An 88-residue minibinder against self-incompatibility protein S1-like, edit by edit

The target is self-incompatibility protein S1-like from Cornus florida, possibly one domain of the full protein.

Target sequence: MNELLLVESIVIARVQVLMINDIPDLTPVTFHCQSQGRDLGVRNVPTNGPVEWYMDIYNTKNEAAYCDLRYRDLHGSLDIYETKRDYRTGRCRNNQCLWSVRKDGLYLYNKKADIYEFQFGWEVNQ

Starting binder sequence: MSPEDIAAIARLIREGLNHLVEPADTLDEQIFSTEVALIQMRKLKRVLEEALREQPNEDLREQLEEVEREIERLQRRLERLIAEEERQ

Backbone model:
């Protein structure tokens, strides 16, 4: 007889992830993101353009989303979202994670303070 | 970059911003998506206005008209959503 307790996976939150190309020139930023194991595809996003998706957060999992970004000779690879870092600490307030992609790096919106906070600097492709 | 290229890029941006607001479910999601779309649409308007000042172009004018309509629509939407939030 199988004596394993079945833990029912329950969605405990829906997280809105939004990334905006805020670099003020017309050169696009390439976004290649994977969210909860799903490849979201390659997006070449012009200035002011968005990349957006939603994540269902479960009581039984540590969810993550990862992005590779490229702009000219610069690149960035980072976890855009992770349950332990972002959900449990409240870093993406109201389950809304707004990223601003800028010429000097990536910023995360702090809604309580109404400011963007620097998170990641670009790396030069050598 | 030609005026036609700028107009084509503007169309893609406008369509992306409109798509941003459509999947939102909760009132908080709808307000947030609308606020971001409105901010970015106003930036796009400024880009199109500058391009038109440099070179009059029918494709740019068409995109500017579309962006202006979308700003008005998004502003009215935001006002309705905030009013709904205040009633809760």
């Amino acid at each position: 007889m199988n004596e394993l307790l079945l833990v029912e996976s329950i969605v405990i939150a829906r997280v809105q992830v939004l990334m905006i190309n805020d670099i003020p020139d017309l050169t696009p930023v390439t976004f290649h993101c994977q969210s909860q194991g799903r490849d979201l595809g390659v997006r070449n996003v012009p200035t002011n353009g968005p990349v957006e998706w939603y994540m269902d957060i479960y009581n039984t999992k540590n969810e993550a989303a990862y992005c590779d970004l490229r702009y000219r000779d610069l690149h960035g690879s980072l976890d855009i979202y992770e349950t332990k870092r972002d959900y449990r600490t409240g870093r993406c307030r109201n389950n809304q994670c707004l990223w601003s992609v800028r010429k000097d790096g990536l910023y995360l919106y702090n809604k309580k303070a109404d400011i963007y906070e620097f998170q990641f600097g670009w790396e030069v492709n050598q | 970059m030609s005026p036609e290229d700028i107009a084509a890029i503007a169309r893609l941006i406008r369509e992306g911003l409109n798509h941003l607001v459509e999947p939102a479910d909760t009132l908080d999601e709808q307000i947030f998506s609308t606020e971001v779309a409105l901010i970015q649409m106003r930036k796009l308007k400024r880009v199109l206005e500058e391009a038109l000042r440099e070179q009059p172009n029918e494709d740019l004018r068409e995109q500017l008209e579309e962006v202006e309509r979308e700003i008005e629509r998004l502003q009215r939407r935001l006002e309705r959503l905030i009013a709904e939030e205040e009633r809760q």

All the structures here are predicted, and every change in binding is a computational model's judgement of those predicted interfaces, not a lab measurement.

The first mutant is D25R, in the binder loop between helix 1 and helix 2. It ranks higher than the starting design and becomes the current lead. D25 hardly reaches the target's R14, while the new arginine lies against it. Charge can't be the explanation, since the edit puts a positive side chain beside another positive one. The likelier reason is reach: arginine is much longer than aspartate and covers more of the target's R14.

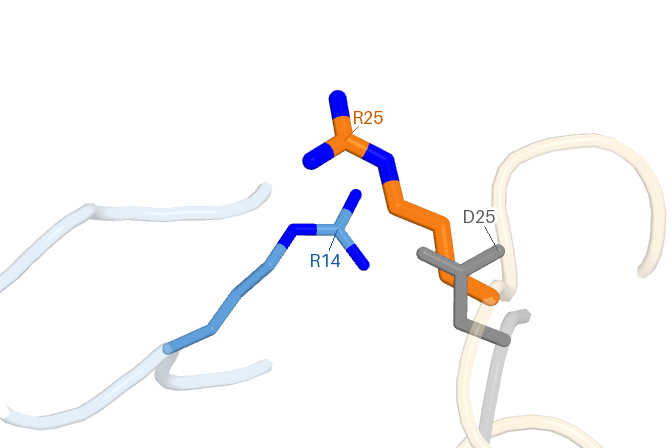
D25R in close-up, with the old side chain in gray, the new one in orange and the target's R14 in blue. Dashes in these pictures mark polar contacts in a single prediction; the discussion ignores those that don't recur across predictions.

Next is E29F, on helix 2 of the binder. This one ranks far lower, so the D25R design stays in front. In the current lead, E29 forms a salt bridge with the target's R14 and also packs against Q16 and Y54. Phenylalanine touches more of the target, adding N95 and Q96, but it has no charge to offer R14. Binder residue P23 also loses its backbone hydrogen bond to R14 and its packing on Y54, and R25 comes away from R14. Losing the negative charge is probably a large part of the drop, though those knock-on losses may contribute.

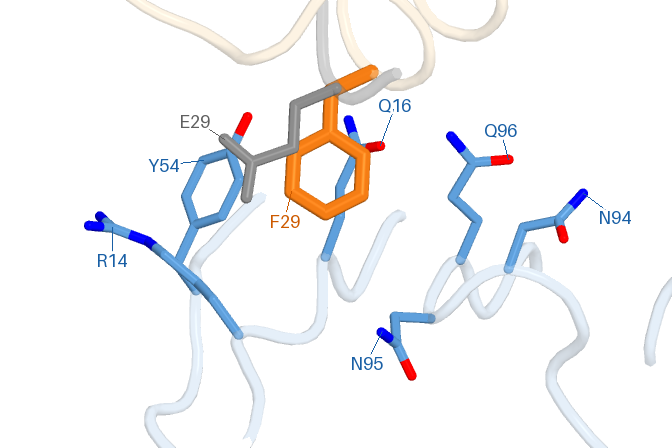
E29F in close-up, with the target's R14, Q16, Y54, N94, N95 and Q96.

F32W swaps one aromatic for a larger one further along helix 2. It ranks far lower, and the lead is unchanged. The listed contacts don't predict that: W32 keeps the target's Q16, Q96 and L98, adds C97, and binder residue Q40 even gains a backbone hydrogen bond to N48. Perhaps the extra bulk of tryptophan is poorly accommodated here, but the contacts alone don't show it.

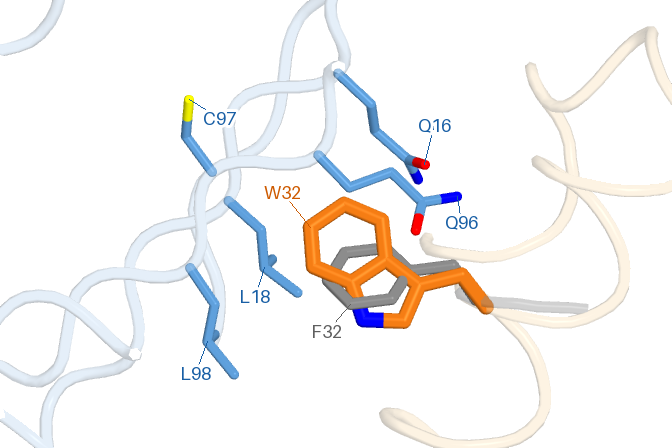
F32W in close-up, with the target's Q16, L18, Q96, C97 and L98.

I9L, on helix 1, trades one greasy side chain for another of the same size. The mutant ranks level with the current lead and is not carried forward. I9 rests on the target's L26, whereas L9 rests on P46 instead. Both are hydrophobic partners, so one modest greasy contact has probably been exchanged for another.

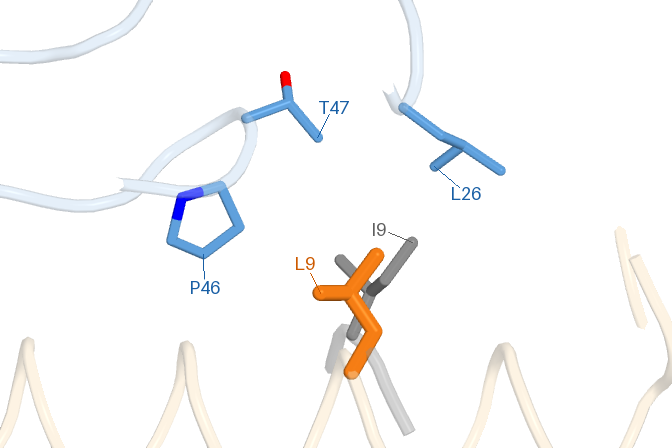
I9L in close-up, with the target's L26, P46 and T47.

Back at position 29, E29T tries a small polar side chain. Once more the result ranks far lower, and the D25R design remains the lead. The salt bridge to the target's R14 is gone, and T29 only grazes Q16, Y54 and Q96. P23 again loses both its backbone hydrogen bond to R14 and its contact with Y54. Threonine is polar but uncharged, so it can't replace the attraction between glutamate and arginine, which is the likeliest cause.

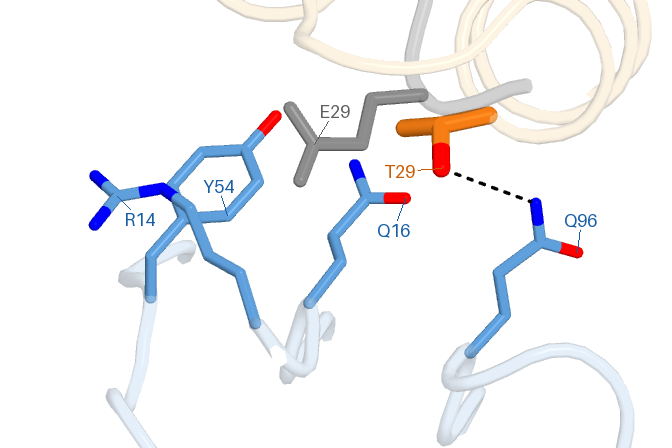
E29T in close-up, with the target's R14, Q16, Y54 and Q96.

E29Y offers an aromatic ring with a hydroxyl group at the same spot. It too ranks far lower than the current lead. Y29 packs on the target's R14, Q16, Y54 and Q96, and its side chain hydrogen-bonds to the backbone of R14. That is a well-connected residue on paper, yet the salt bridge is missing and P23 loses the same two contacts as before. A neutral hydrogen bond apparently doesn't make up for the lost charge pairing.

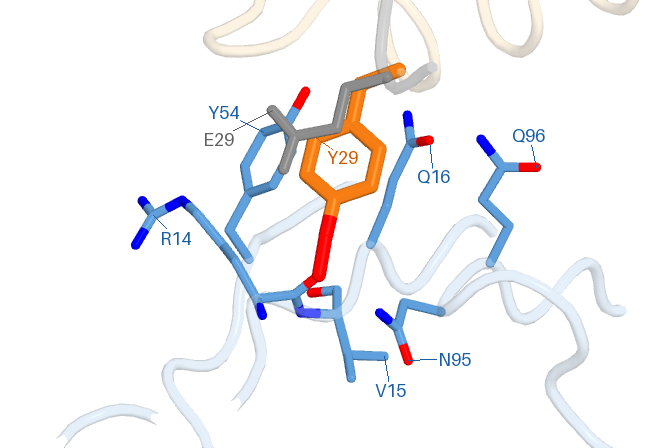
E29Y in close-up, with the target's R14, V15, Q16, Y54, N95 and Q96.

L20H, on helix 1, replaces a greasy side chain with a more polar ring. The mutant ranks far lower and is dropped. L20 packs on the target's L18 and E52; H20 packs on P50 and hydrogen-bonds to E52, but no longer covers L18. The whole binder also shifts in the model. M1 leaves L26, I13 leaves P46 and L17 leaves P50, while V36 picks up L98 and E22 picks up Y54. Histidine is probably too polar to replace leucine against L18, although the shift makes it hard to pin the loss on one contact.

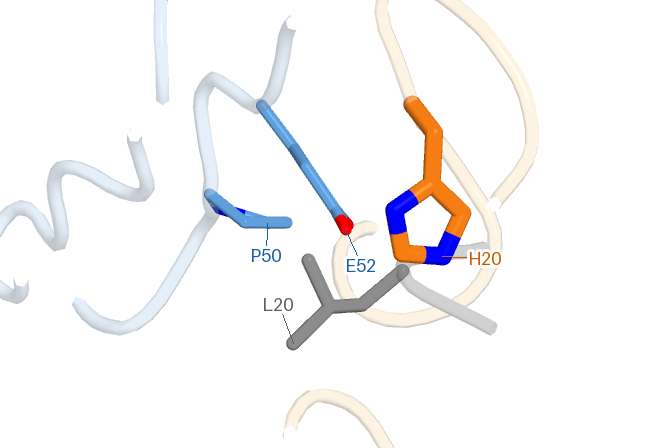
L20H in close-up, with the old binder laid onto the new pose and the target's P50 and E52.

With E29V, position 29 gets a compact, purely greasy side chain. It ranks far lower, leaving the current lead in place. V29 has no salt bridge and only brushes the target's Q16, Y54 and Q96. P23 loses its backbone hydrogen bond to R14 and its packing on Y54, and F32 lets go of Q16, while I9 gains P46. Valine, like the other three replacements, brings no negative charge to R14, which again looks like the main problem.

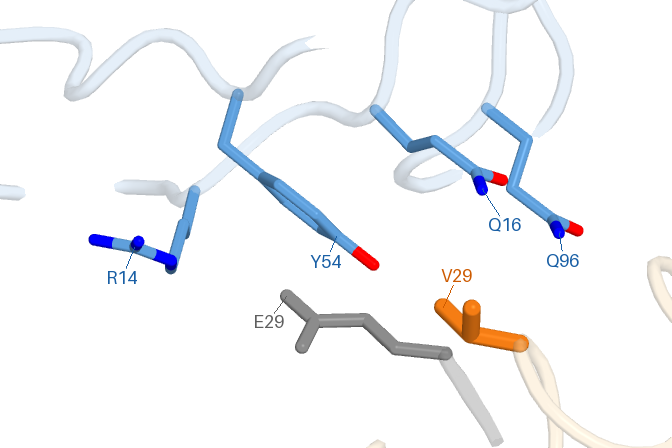
E29V in close-up, with the target's R14, Q16, Y54 and Q96.

P23N changes the residue near the end of helix 1 whose backbone bonds to the target's R14. This mutant ranks higher, so the current lead is now D25R + P23N. The backbone hydrogen bond to R14 survives the edit. Packing on Y54 is given up, and N23 gains a hydrogen bond to E52; elsewhere, I9 now packs on P46. Asparagine's polar side chain can hydrogen-bond where proline's cannot, and that is a plausible source of the gain.

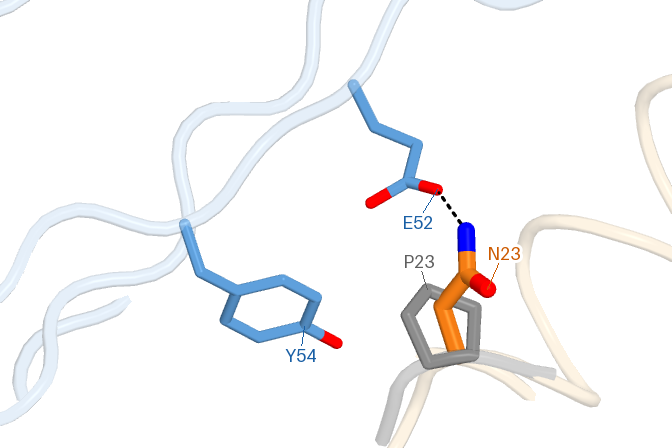
P23N in close-up, with the target's E52 and Y54.

I13F puts an aromatic ring in the middle of helix 1. It ranks far lower than the new lead. I13 sits against the target's P46 and N48, and F13 keeps N48 but swaps P46 for T47. The number of neighbors hardly changes, so the likely issue is size and shape: a wide, flat ring may not settle where a compact branched side chain does.

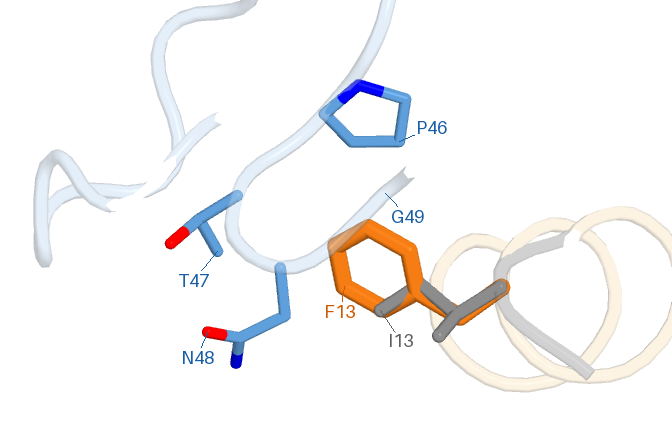
I13F in close-up, with the target's P46, T47, N48 and G49.

I13Y is the same idea with a hydroxyl group added. The outcome is also the same: it ranks far lower, and the lead stands. Y13 packs on the target's T47 and N48, loses P46, and gains a side-chain hydrogen bond to the backbone of N48. That extra bond doesn't rescue it in the predictions, which fits the idea that an aromatic ring is simply too bulky at this position.

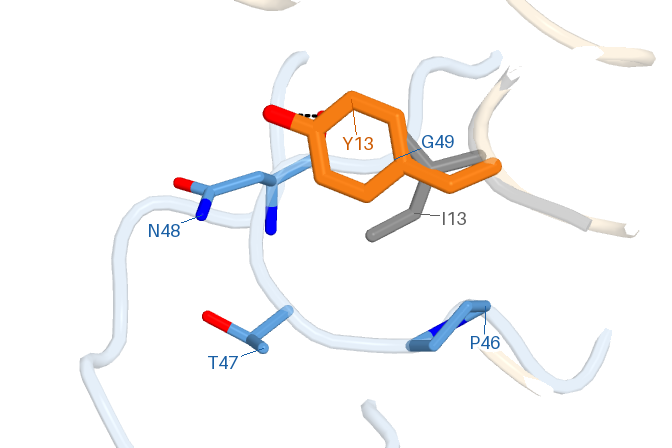
I13Y in close-up, with the target's P46, T47, N48 and G49.

D28L, at the start of helix 2, removes a negative charge and adds a greasy side chain. It ranks about even with the current lead and isn't kept. The one listed contact, a hydrogen bond from the binder's backbone to the target's Q96, is present before and after. Because the side chain isn't making that bond, it makes sense that changing it matters little.

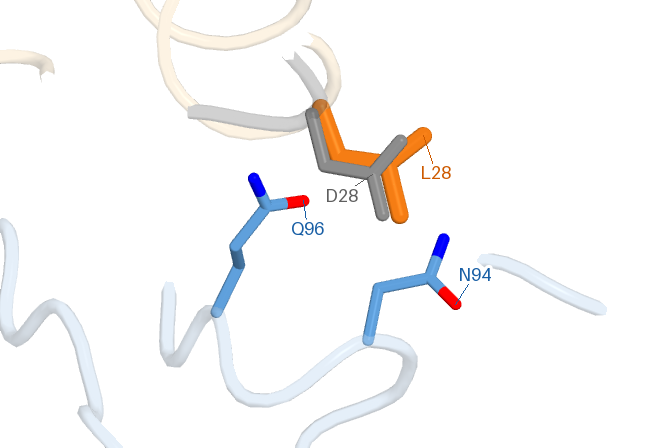
D28L in close-up, with the target's N94 and Q96.

L17A trims a helix 1 leucine down to a single methyl group. The mutant ranks far lower, and D25R + P23N stays the lead. L17 packs on the target's P50, and A17 scarcely touches it. The simplest reading is lost hydrophobic contact: alanine is too small to cover the proline.

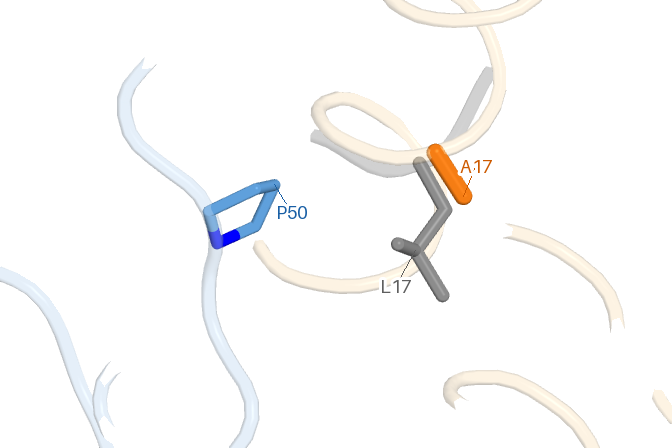
L17A in close-up, with the target's P50.

L20R returns to position 20 with a long, positively charged side chain. It ranks far lower and is set aside. Here the model doesn't settle on a trustworthy placement of the binder, so there are no new contacts worth reading. What's lost is the leucine that covers the target's L18 and E52. Arginine could in principle attract E52, but it is a poor stand-in for a greasy side chain next to L18, and that probably outweighs the attraction.

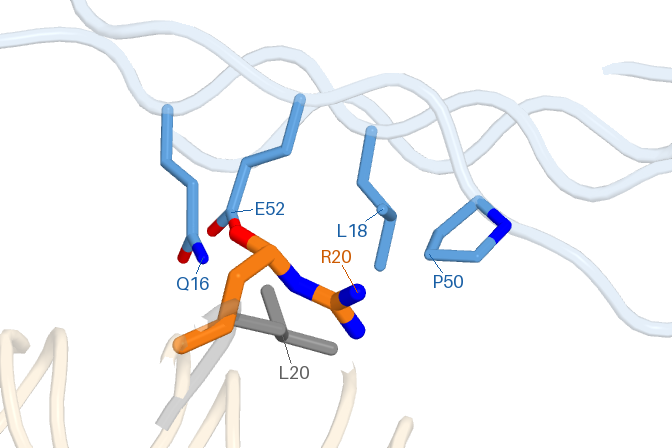
L20R in close-up, with the target's Q16, L18, P50 and E52.

E22A, near the end of helix 1, removes a charged side chain. It ranks on a par with the current lead, so nothing changes. Neither E22 nor A22 holds a steady contact with the target. A side chain that isn't taking part in the interface can plausibly be trimmed at little predicted cost, and equally with little to gain.

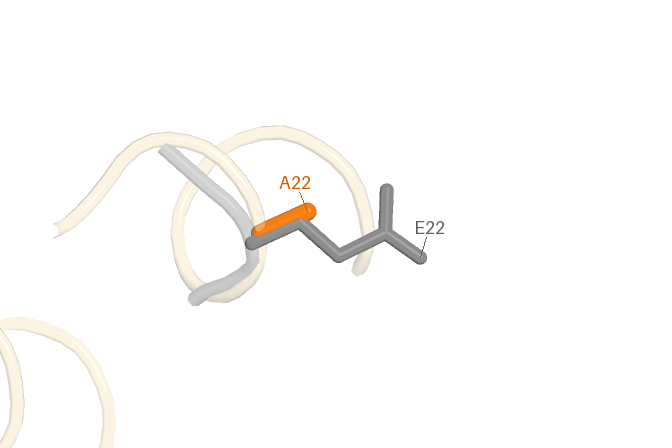
E22A in close-up, where no target residue is close enough to be drawn.

L44T replaces a leucine on helix 2 with a smaller, polar residue. It ranks higher, and the lead becomes D25R + P23N + L44T. L44 has no steady contact with the target, and T44 only just reaches N48. That is too little to account for the improvement, so the contacts leave this one unexplained.

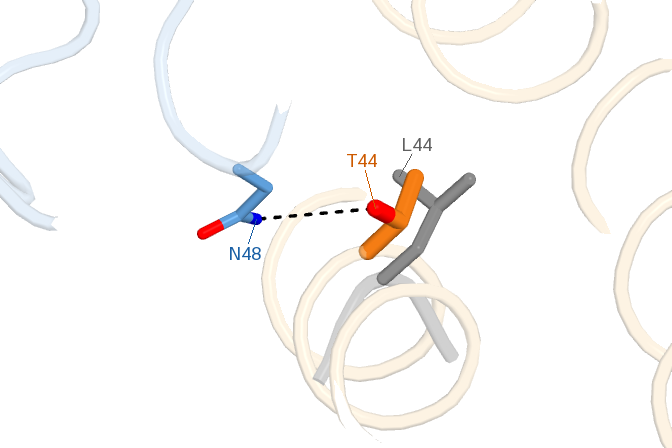
L44T in close-up, with the target's N48.

K43T, right next door, shortens a lysine and removes its charge. The mutant ranks lower, though not by as much as the worst edits, and the lead is kept. K43 forms a salt bridge with the target's D22 and packs on N48; T43 retains only the N48 contact. I9 also moves from P46 to L26, and N23 loses its backbone hydrogen bond to R14. The missing positive charge opposite D22 is the most direct explanation, with those other losses possibly adding to it.

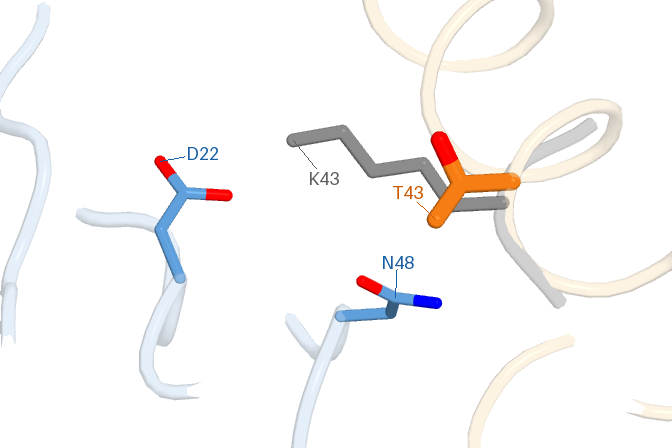
K43T in close-up, with the target's D22 and N48.

F32N revisits position 32 with a small polar side chain in place of the aromatic ring. It ranks much the same as the current lead and isn't carried forward. N32 gives up the target's Q16 and L98, stays on Q96, and makes a side-chain hydrogen bond to the backbone of N94. D28 loses its backbone hydrogen bond to Q96. The new polar contact may roughly offset the lost greasy ones.

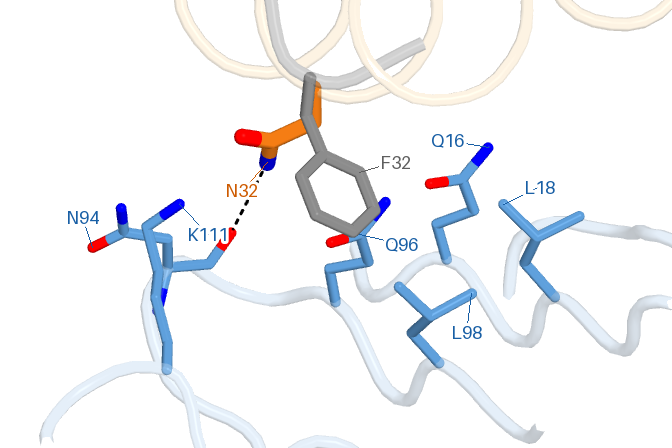
F32N in close-up, with the target's Q16, L18, N94, Q96, L98 and K111.

I9N tests a polar side chain at position 9 on helix 1. It ranks no differently from the lead in any meaningful way, so the lead stays put. Both I9 and N9 pack on the target's P46, and I13 picks up G49 alongside the edit. Since the contact with P46 survives the switch from greasy to polar, this position probably doesn't depend much on side-chain type.

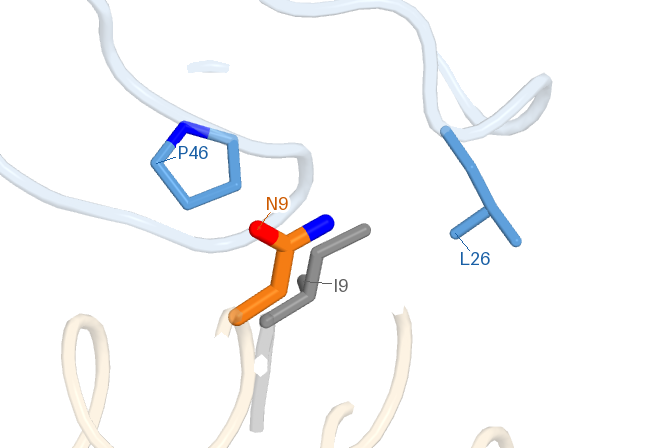
I9N in close-up, with the target's L26 and P46.

That leaves D25R + P23N + L44T as the best design overall, and it ranks far higher than the starting design in the predictions.

Final binder sequence: MSPEDIAAIARLIREGLNHLVENARTLDEQIFSTEVALIQMRKTKRVLEEALREQPNEDLREQLEEVEREIERLQRRLERLIAEEERQ

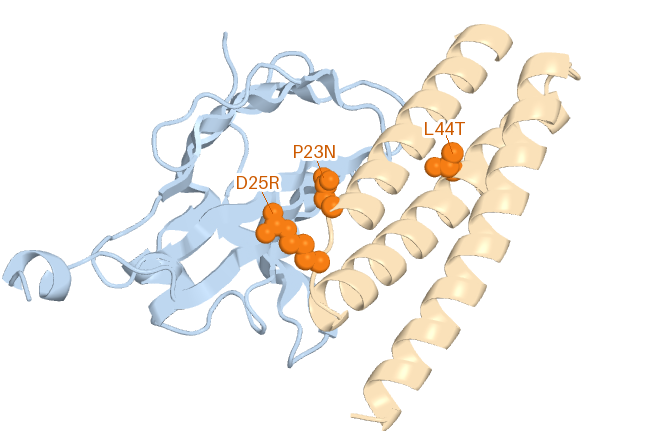
The whole final complex, with the target in pale blue, the binder in pale orange and the side chains that differ from the start shown as orange spheres.

So what does this target seem to want? The clearest demand is a negative charge facing its R14. The binder's E29 supplies it, and phenylalanine, threonine, tyrosine and valine all rank far lower there. Each of those edits also disturbs P23, so the salt bridge may not be the whole story. At the other end of the site, the target's D22 favors a positive partner: K43 fits, and losing its charge is predicted to hurt, on the evidence of one edit.

Between those charges, the predictions favor greasy, well-sized side chains on helix 1. Keep leucine at 20 against L18 and E52, where histidine and arginine both do badly. Keep a leucine-sized residue at 17 to cover P50, since alanine is too small. At 13, isoleucine suits P46 and N48, and aromatic rings are best avoided.

Position 32 is less simple. Tryptophan ranks far lower, yet asparagine holds level with phenylalanine, so the ring itself isn't essential, but extra bulk looks risky. Positions 9, 22 and 28 tolerate the changes tried, and at 28 the useful contact comes from the backbone.

Among the edits that were kept, asparagine at 23 can pair with E52, and arginine at 25 can lie along R14 despite the matching charge, with E29 already there to balance it. Threonine at 44 also helps in the predictions, but for no clear reason, so it's the hardest one to generalize from.